# Shaping a minibinder against a sulfur relay protein

A cysteine in the terminal loop marks the binding site on this target, a TusE/DsrC/DsvC family sulfur relay protein from the Terrabacteria group. The structures and binding effects described here are inferred by computation, not observed in experiments.

Target sequence: MAELVVGDRTLALDEDGFLEDASLWDEEVAEKLAETEDVVLTDEHWEVINYLRGYYAEFGVAPMVRKMLRDTGKSNAEIYELFPSGPGKGACKIAGLLKPTGCV

Starting 90-residue minibinder: SEEDYIKAMDRILDQLQADLEKFLKNGKKRETYEKIMKNLNELIDITEKLLDYLGNRDPYWKEILANLKQFVKLYERLMKEQEEEDARNQ

Computed backbone of the complex, before any changes:
Amino acid sequence: MAELVVGDRTLALDEDGFLEDASLWDEEVAEKLAETEDVVLTDEHWEVINYLRGYYAEFGVAPMVRKMLRDTGKSNAEIYELFPSGPGKGACKIAGLLKPTGCV
Amino acid sequence: SEEDYIKAMDRILDQLQADLEKFLKNGKKRETYEKIMKNLNELIDITEKLLDYLGNRDPYWKEILANLKQFVKLYERLMKEQEEEDARNQ
Repeated sequence: MAELVVGDRTLALDEDGFLEDASLWDEEVAEKLAETEDVVLTDEHWEVINYLRGYYAEFGVAPMVRKMLRDTGKSNAEIYELFPSGPGKGACKIAGLLKPTGCV
Repeated sequence: SEEDYIKAMDRILDQLQADLEKFLKNGKKRETYEKIMKNLNELIDITEKLLDYLGNRDPYWKEILANLKQFVKLYERLMKEQEEEDARNQ
């Protein structure tokens, strides 16, 4: 079982590094998840993260990649610049969403 | 051409996205599920044909194919769970 240490909390991660309990996510957790991928979250990262979390809150699943790109106005290349592991294993993981990630 | 495959996928993805949102918000109805599965399988077919065109070695499109198959499993599970719940509530 993998774990993420955030302040004085220890949170369970699955075998792919996704947070097992989505309710434990907060912005500090997101920063620590990003740190595991050498990503420092900027305002542009948060724009994507907040979009993903809003969609997930409404529908209970992550959006498909092309929907995310269209709604955020970003290209696939821009997403990979922000999240080198891509929209699923990168952005959705850092956003605290559960799998499957919507990488279509 | 690769562009033609991408355009075909984009049109299917637009319809699929609308049906996914309808399915998730409007009671997970079997009719909507069947439309979703038809479109997911068509996307899988198109992606497999694109991989054949590219020589079956493109890691990007191989990952897309794997993710489409994961979506099939997700929506199969969601429909099965909903129908089991419906049976308990009869």

The binder's helix 3 meets that cysteine, C103, and its loop neighbours P100, G102 and V104. Helix 1 lies across the target's F59, V61 and M64 and forms salt bridges with its R66 and R70. Each variant is built on the current lead, initially the starting design, and compared with it.

## 1. L24Y and N67Y

The L24Y, N67Y variant scores below the current lead and is dropped. Originally, L24 rests against the target's F59 and V61, while N67 hydrogen-bonds to the backbone of target C103. The tyrosines may be too bulky, but the variant cannot be placed reliably.

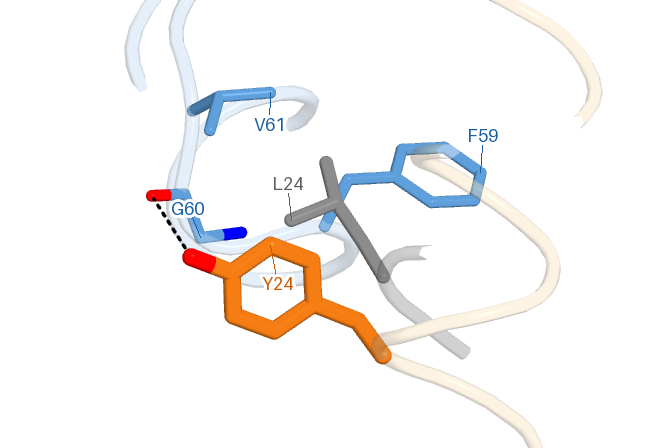
L24Y (old side chain gray, new orange) beside target F59 and V61 (blue). In every panel, a dashed line is a polar contact in that particular model; the text follows the consensus of the predictions, so the two can differ.

## 2. F71V and L74P

Combining F71V with L74P leaves predicted binding about the same, and neither is kept. The smaller V71 retains target G102 but loses V104. Meanwhile, binder P74 and Y75 both reach target V61, perhaps compensating, although proline usually strains a helix.

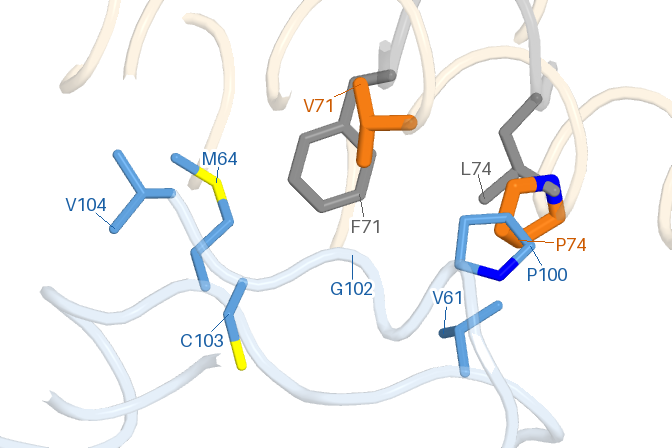
F71V and L74P among target V61, P100, G102 and V104.

## 3. K25Y and N67Y

Together, K25Y and N67Y are predicted to weaken binding, so the current lead stands. K25 originally lies against target F59, and the new arrangement is uncertain. Suspicion falls on N67Y, shared with variant 1, though neither variant isolates it.

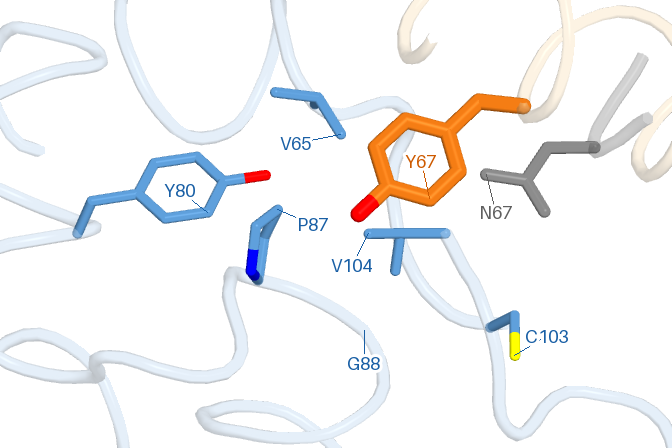
N67Y near target V65, Y80, C103 and V104.

## 4. Q17I and L74A

With Q17I and L74A, the design comes out behind in the prediction and is set aside. Isoleucine cannot reproduce Q17's hydrogen bond to target Y55, and alanine offers target P100 less surface than leucine. Either could matter, but there is no dependable structure to check.

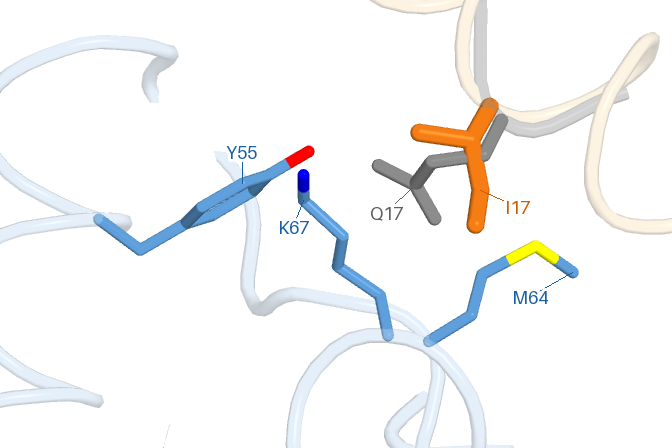
Q17I beside target Y55, M64 and K67.

## 5. I6D and F71Y

The I6D, F71Y variant scores about level with the current lead, which stays. D6 gives up only a glancing touch on target R66. Y71 hydrogen-bonds to the target backbone at P63 and M64, a gain possibly offset as binder positions 68 and 71 leave target V104.

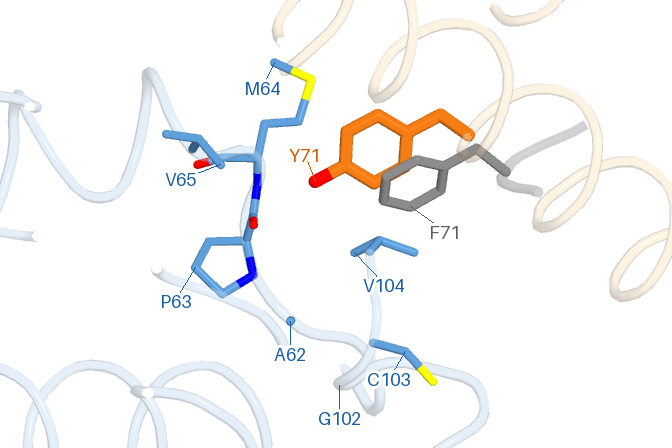
F71Y among target P63, M64, G102 and V104.

## 6. D14N and L68V

Introducing D14N and L68V makes little predicted difference, and neither is retained. The salt bridge to target R70 becomes a hydrogen bond, and the shorter V68 falls away from target V104. Neither original interaction appears essential.

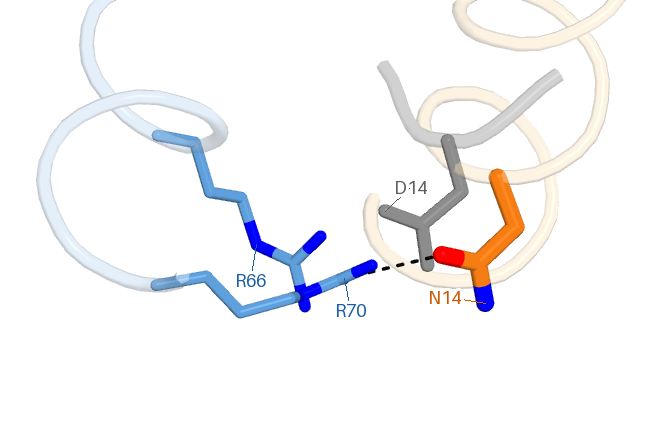
D14N beside target R66 and R70.

## 7. L13A and Y60A

The pair L13A and Y60A comes out roughly even in the prediction and is not adopted. A13 only grazes the target's M64 and R66, where leucine sits snugly, and A60 loses a faint contact with target N76. The contacts do not explain why this costs so little.

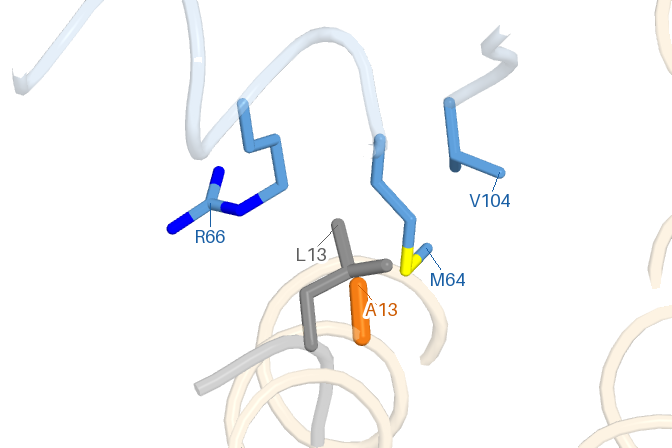
L13A near target M64 and R66.

## 8. L13F and N67D

L13F with N67D is predicted to strengthen binding greatly, and this variant becomes the current lead. F13 presents a larger surface to the target's M64 and R66. Position 67 trades its hydrogen bond to the target backbone at C103 for one at V65, and now touches target M64. A carboxylate is a good partner for a backbone NH.

The whole binder also shifts: Y60 reaches target L69, E63 meets target Y80 and P87, and binder L68 and F71 leave target V104. The gain may reflect this reseating, and neither replacement can claim it alone.

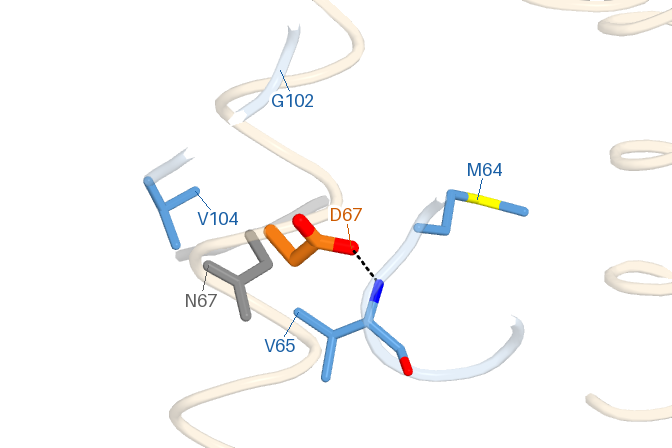
N67D beside target M64 and V65, with the old binder laid onto the new pose.

## 9. I64M and F71N

Adding I64M and F71N leaves predicted binding essentially unchanged, so neither carries forward. The methionine contacts target V65 and R66, as isoleucine does. N71 keeps target M64 but gives up P63 and G102. New contacts, including a hydrogen bond from binder E63 to target N76, may balance the losses.

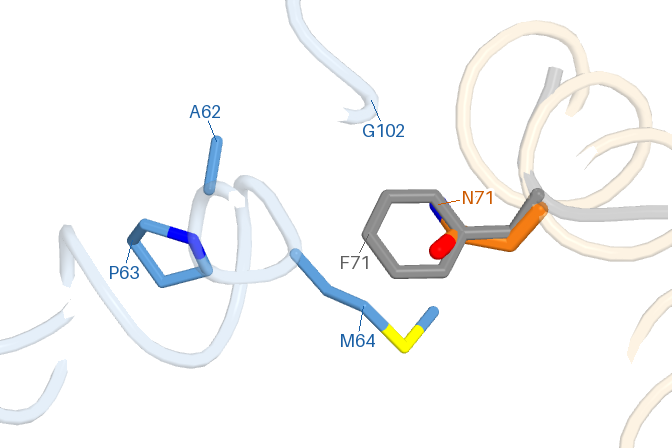
F71N near target P63, M64 and G102.

## 10. E63F and R77K

The E63F, R77K variant scores below the current lead and is discarded. Phenylalanine reaches target V65 and V104 but sacrifices glutamate's hydrogen bond to target Y80. Lysine loses arginine's hydrogen bond to the backbone of target P100. The added nonpolar contact apparently fails to repay these losses.

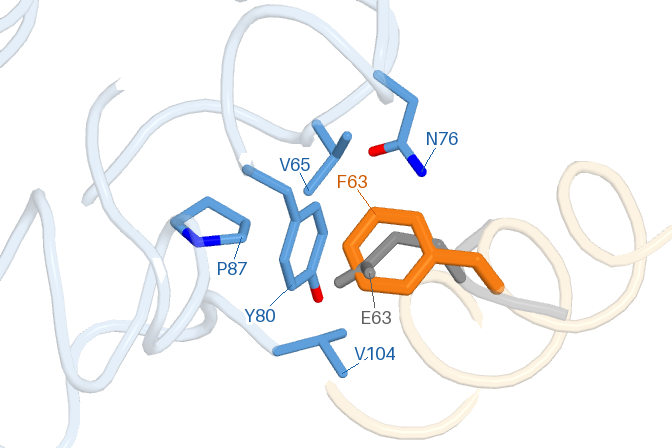
E63F among target V65, Y80, P87 and V104.

## 11. E63L and F71Q

With E63L and F71Q, the design comes out ahead in the prediction and becomes the current lead. Position 63 leaves the target's N76, Y80 and P87 to settle against its V65, a natural nonpolar partner for leucine. Q71 preserves contact with target M64 and hydrogen-bonds to the backbone of target G102, which phenylalanine cannot do. Binder Q17 also gains target M64, and D67 gains target V104. Either replacement, or both, could be responsible.

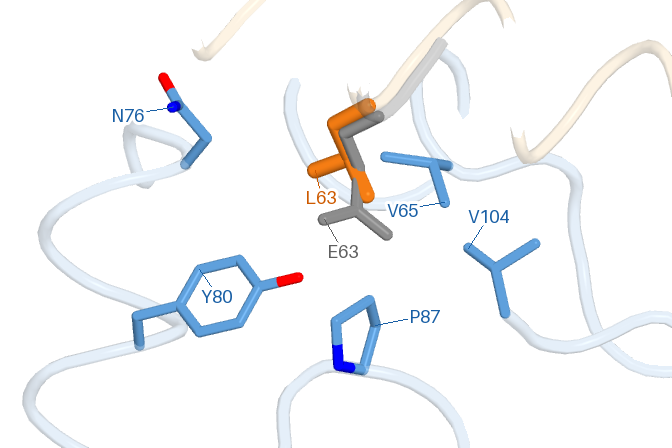
E63L among target V65, N76, Y80 and P87.

## 12. L16Y and D67I

L16Y and D67I together are predicted to weaken binding sharply and are rejected. Y16 still touches target M64, but binder Q17 and L20 no longer do. I67 retains only target V104, losing the hydrogen bond to the V65 backbone. Crowding by the tyrosine and loss of that polar anchor are both plausible causes.

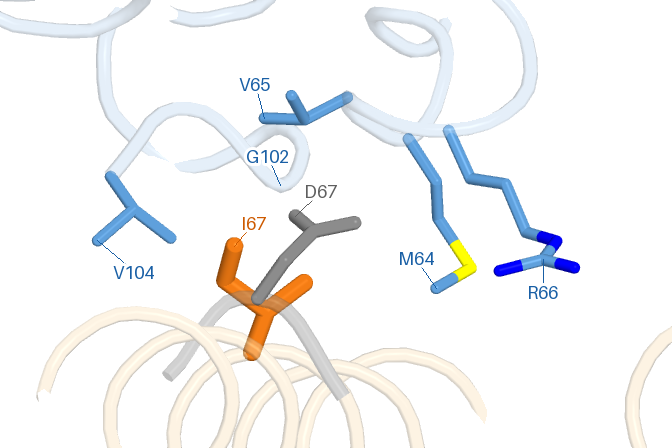
D67I near target M64, V65 and V104.

## 13. L63V and Q71W

The L63V, Q71W variant scores far below the current lead and goes no further. V63 keeps target V65 and adds Y80. Tryptophan spreads along the target loop from V61 to M64 but lacks glutamine's hydrogen bond to target G102. Its bulk may fit poorly, though the contacts alone do not explain so large a drop.

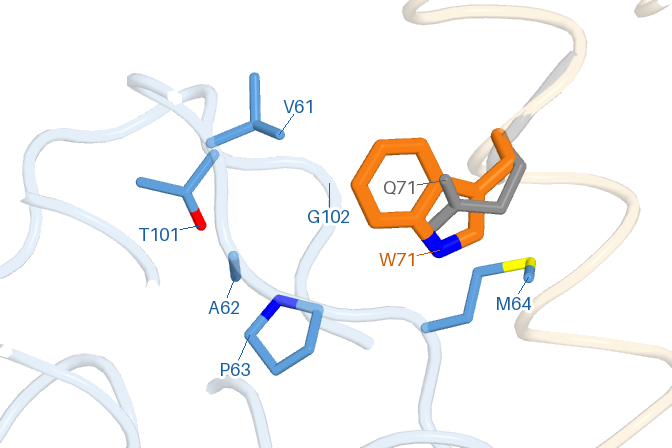
Q71W beside target V61, P63, M64 and G102.

## 14. L24K and I64V

Pairing L24K with I64V puts the design far behind in the prediction, and the current lead holds. K24 forms a salt bridge with target E58 but abandons V61, while binder E21 comes close to the like charge of E58. V64 loses target R66, and binder L20 loses target M64. Repulsion and poorer packing probably outweigh the new ion pair.

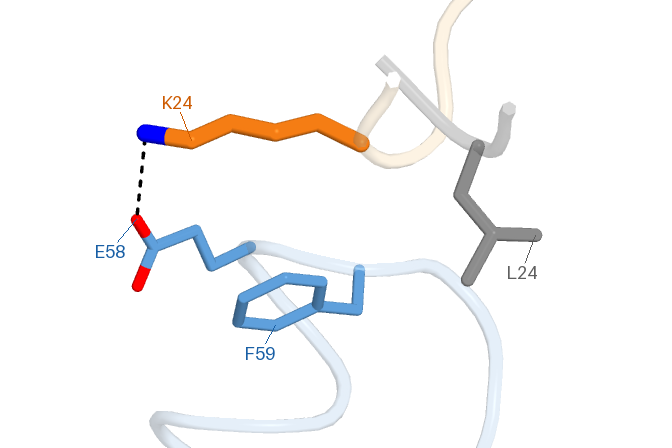
L24K beside target E58 and F59, with the old binder laid onto the new pose.

## 15. A66K and Q70N

The A66K, Q70N variant scores about even with the current lead and is not kept. K66 leans on target V104, which alanine only brushes, and N70 adds hydrogen bonds to the target backbone at G102 and C103. Binder D67 loses target M64, possibly cancelling the benefit.

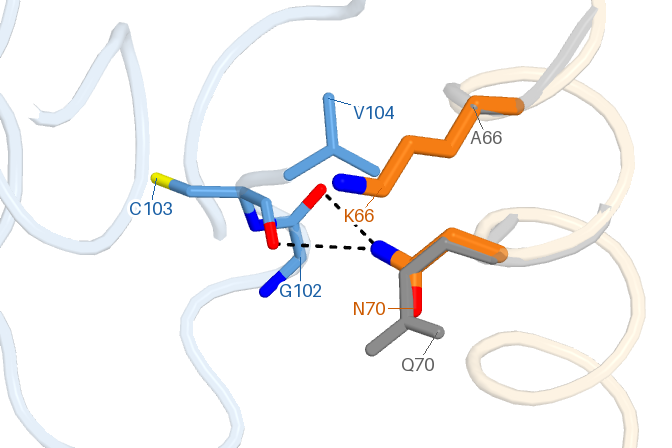
Q70N and A66K beside target G102, C103 and V104.

## 16. L16K and L63Y

Predicted binding weakens greatly with L16K and L63Y, so both are dropped. The original leucines touch target M64 and V65, respectively. Charge at the first site or bulk at the second could be disruptive, but the variant's placement is too uncertain to tell.

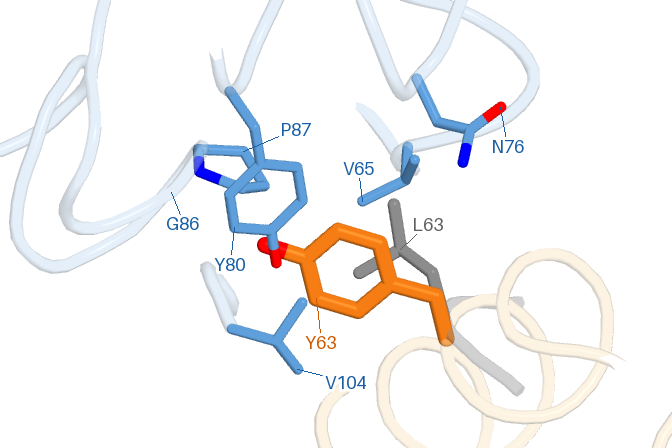
L63Y near target V65, Y80 and P87, with the variant laid onto the earlier design's pose.

## What the predictions favor

The best design overall is variant 11, which carries L13F, E63L, N67D and F71Q. It scores far above the start, and its interface is modelled with confidence.

Final sequence: SEEDYIKAMDRIFDQLQADLEKFLKNGKKRETYEKIMKNLNELIDITEKLLDYLGNRDPYWKLILADLKQQVKLYERLMKEQEEEDARNQ

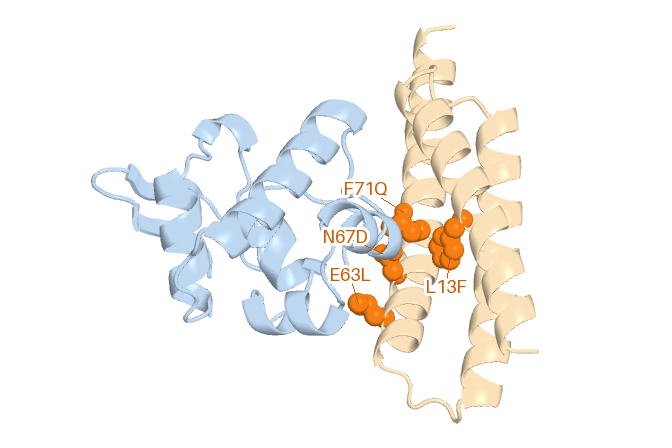
The final complex, with the target pale blue, the binder pale orange and side chains that differ from the start as orange spheres.

On binder helix 1, the predictions favor nonpolar side chains at the centre: L16 and L20 against target M64, L24 against target F59 and V61, and F13 along target R66. Polar residues frame them, with Q17 hydrogen-bonding to target Y55, D10 pairing with target R66 and R70, and K25 with target E58.

On helix 3, they favor compact polar groups that reach the target backbone, D67 at V65 and Q71 at G102, supported by aliphatic L63 and I64 against target V65 and R66.

The predictions disfavor variants with lysine at binder position 16 or 24, aromatic rings at 63, tyrosine or isoleucine at 67, or tryptophan at 71. Each of these replacements comes with a second one, so the individual cautions remain inferences.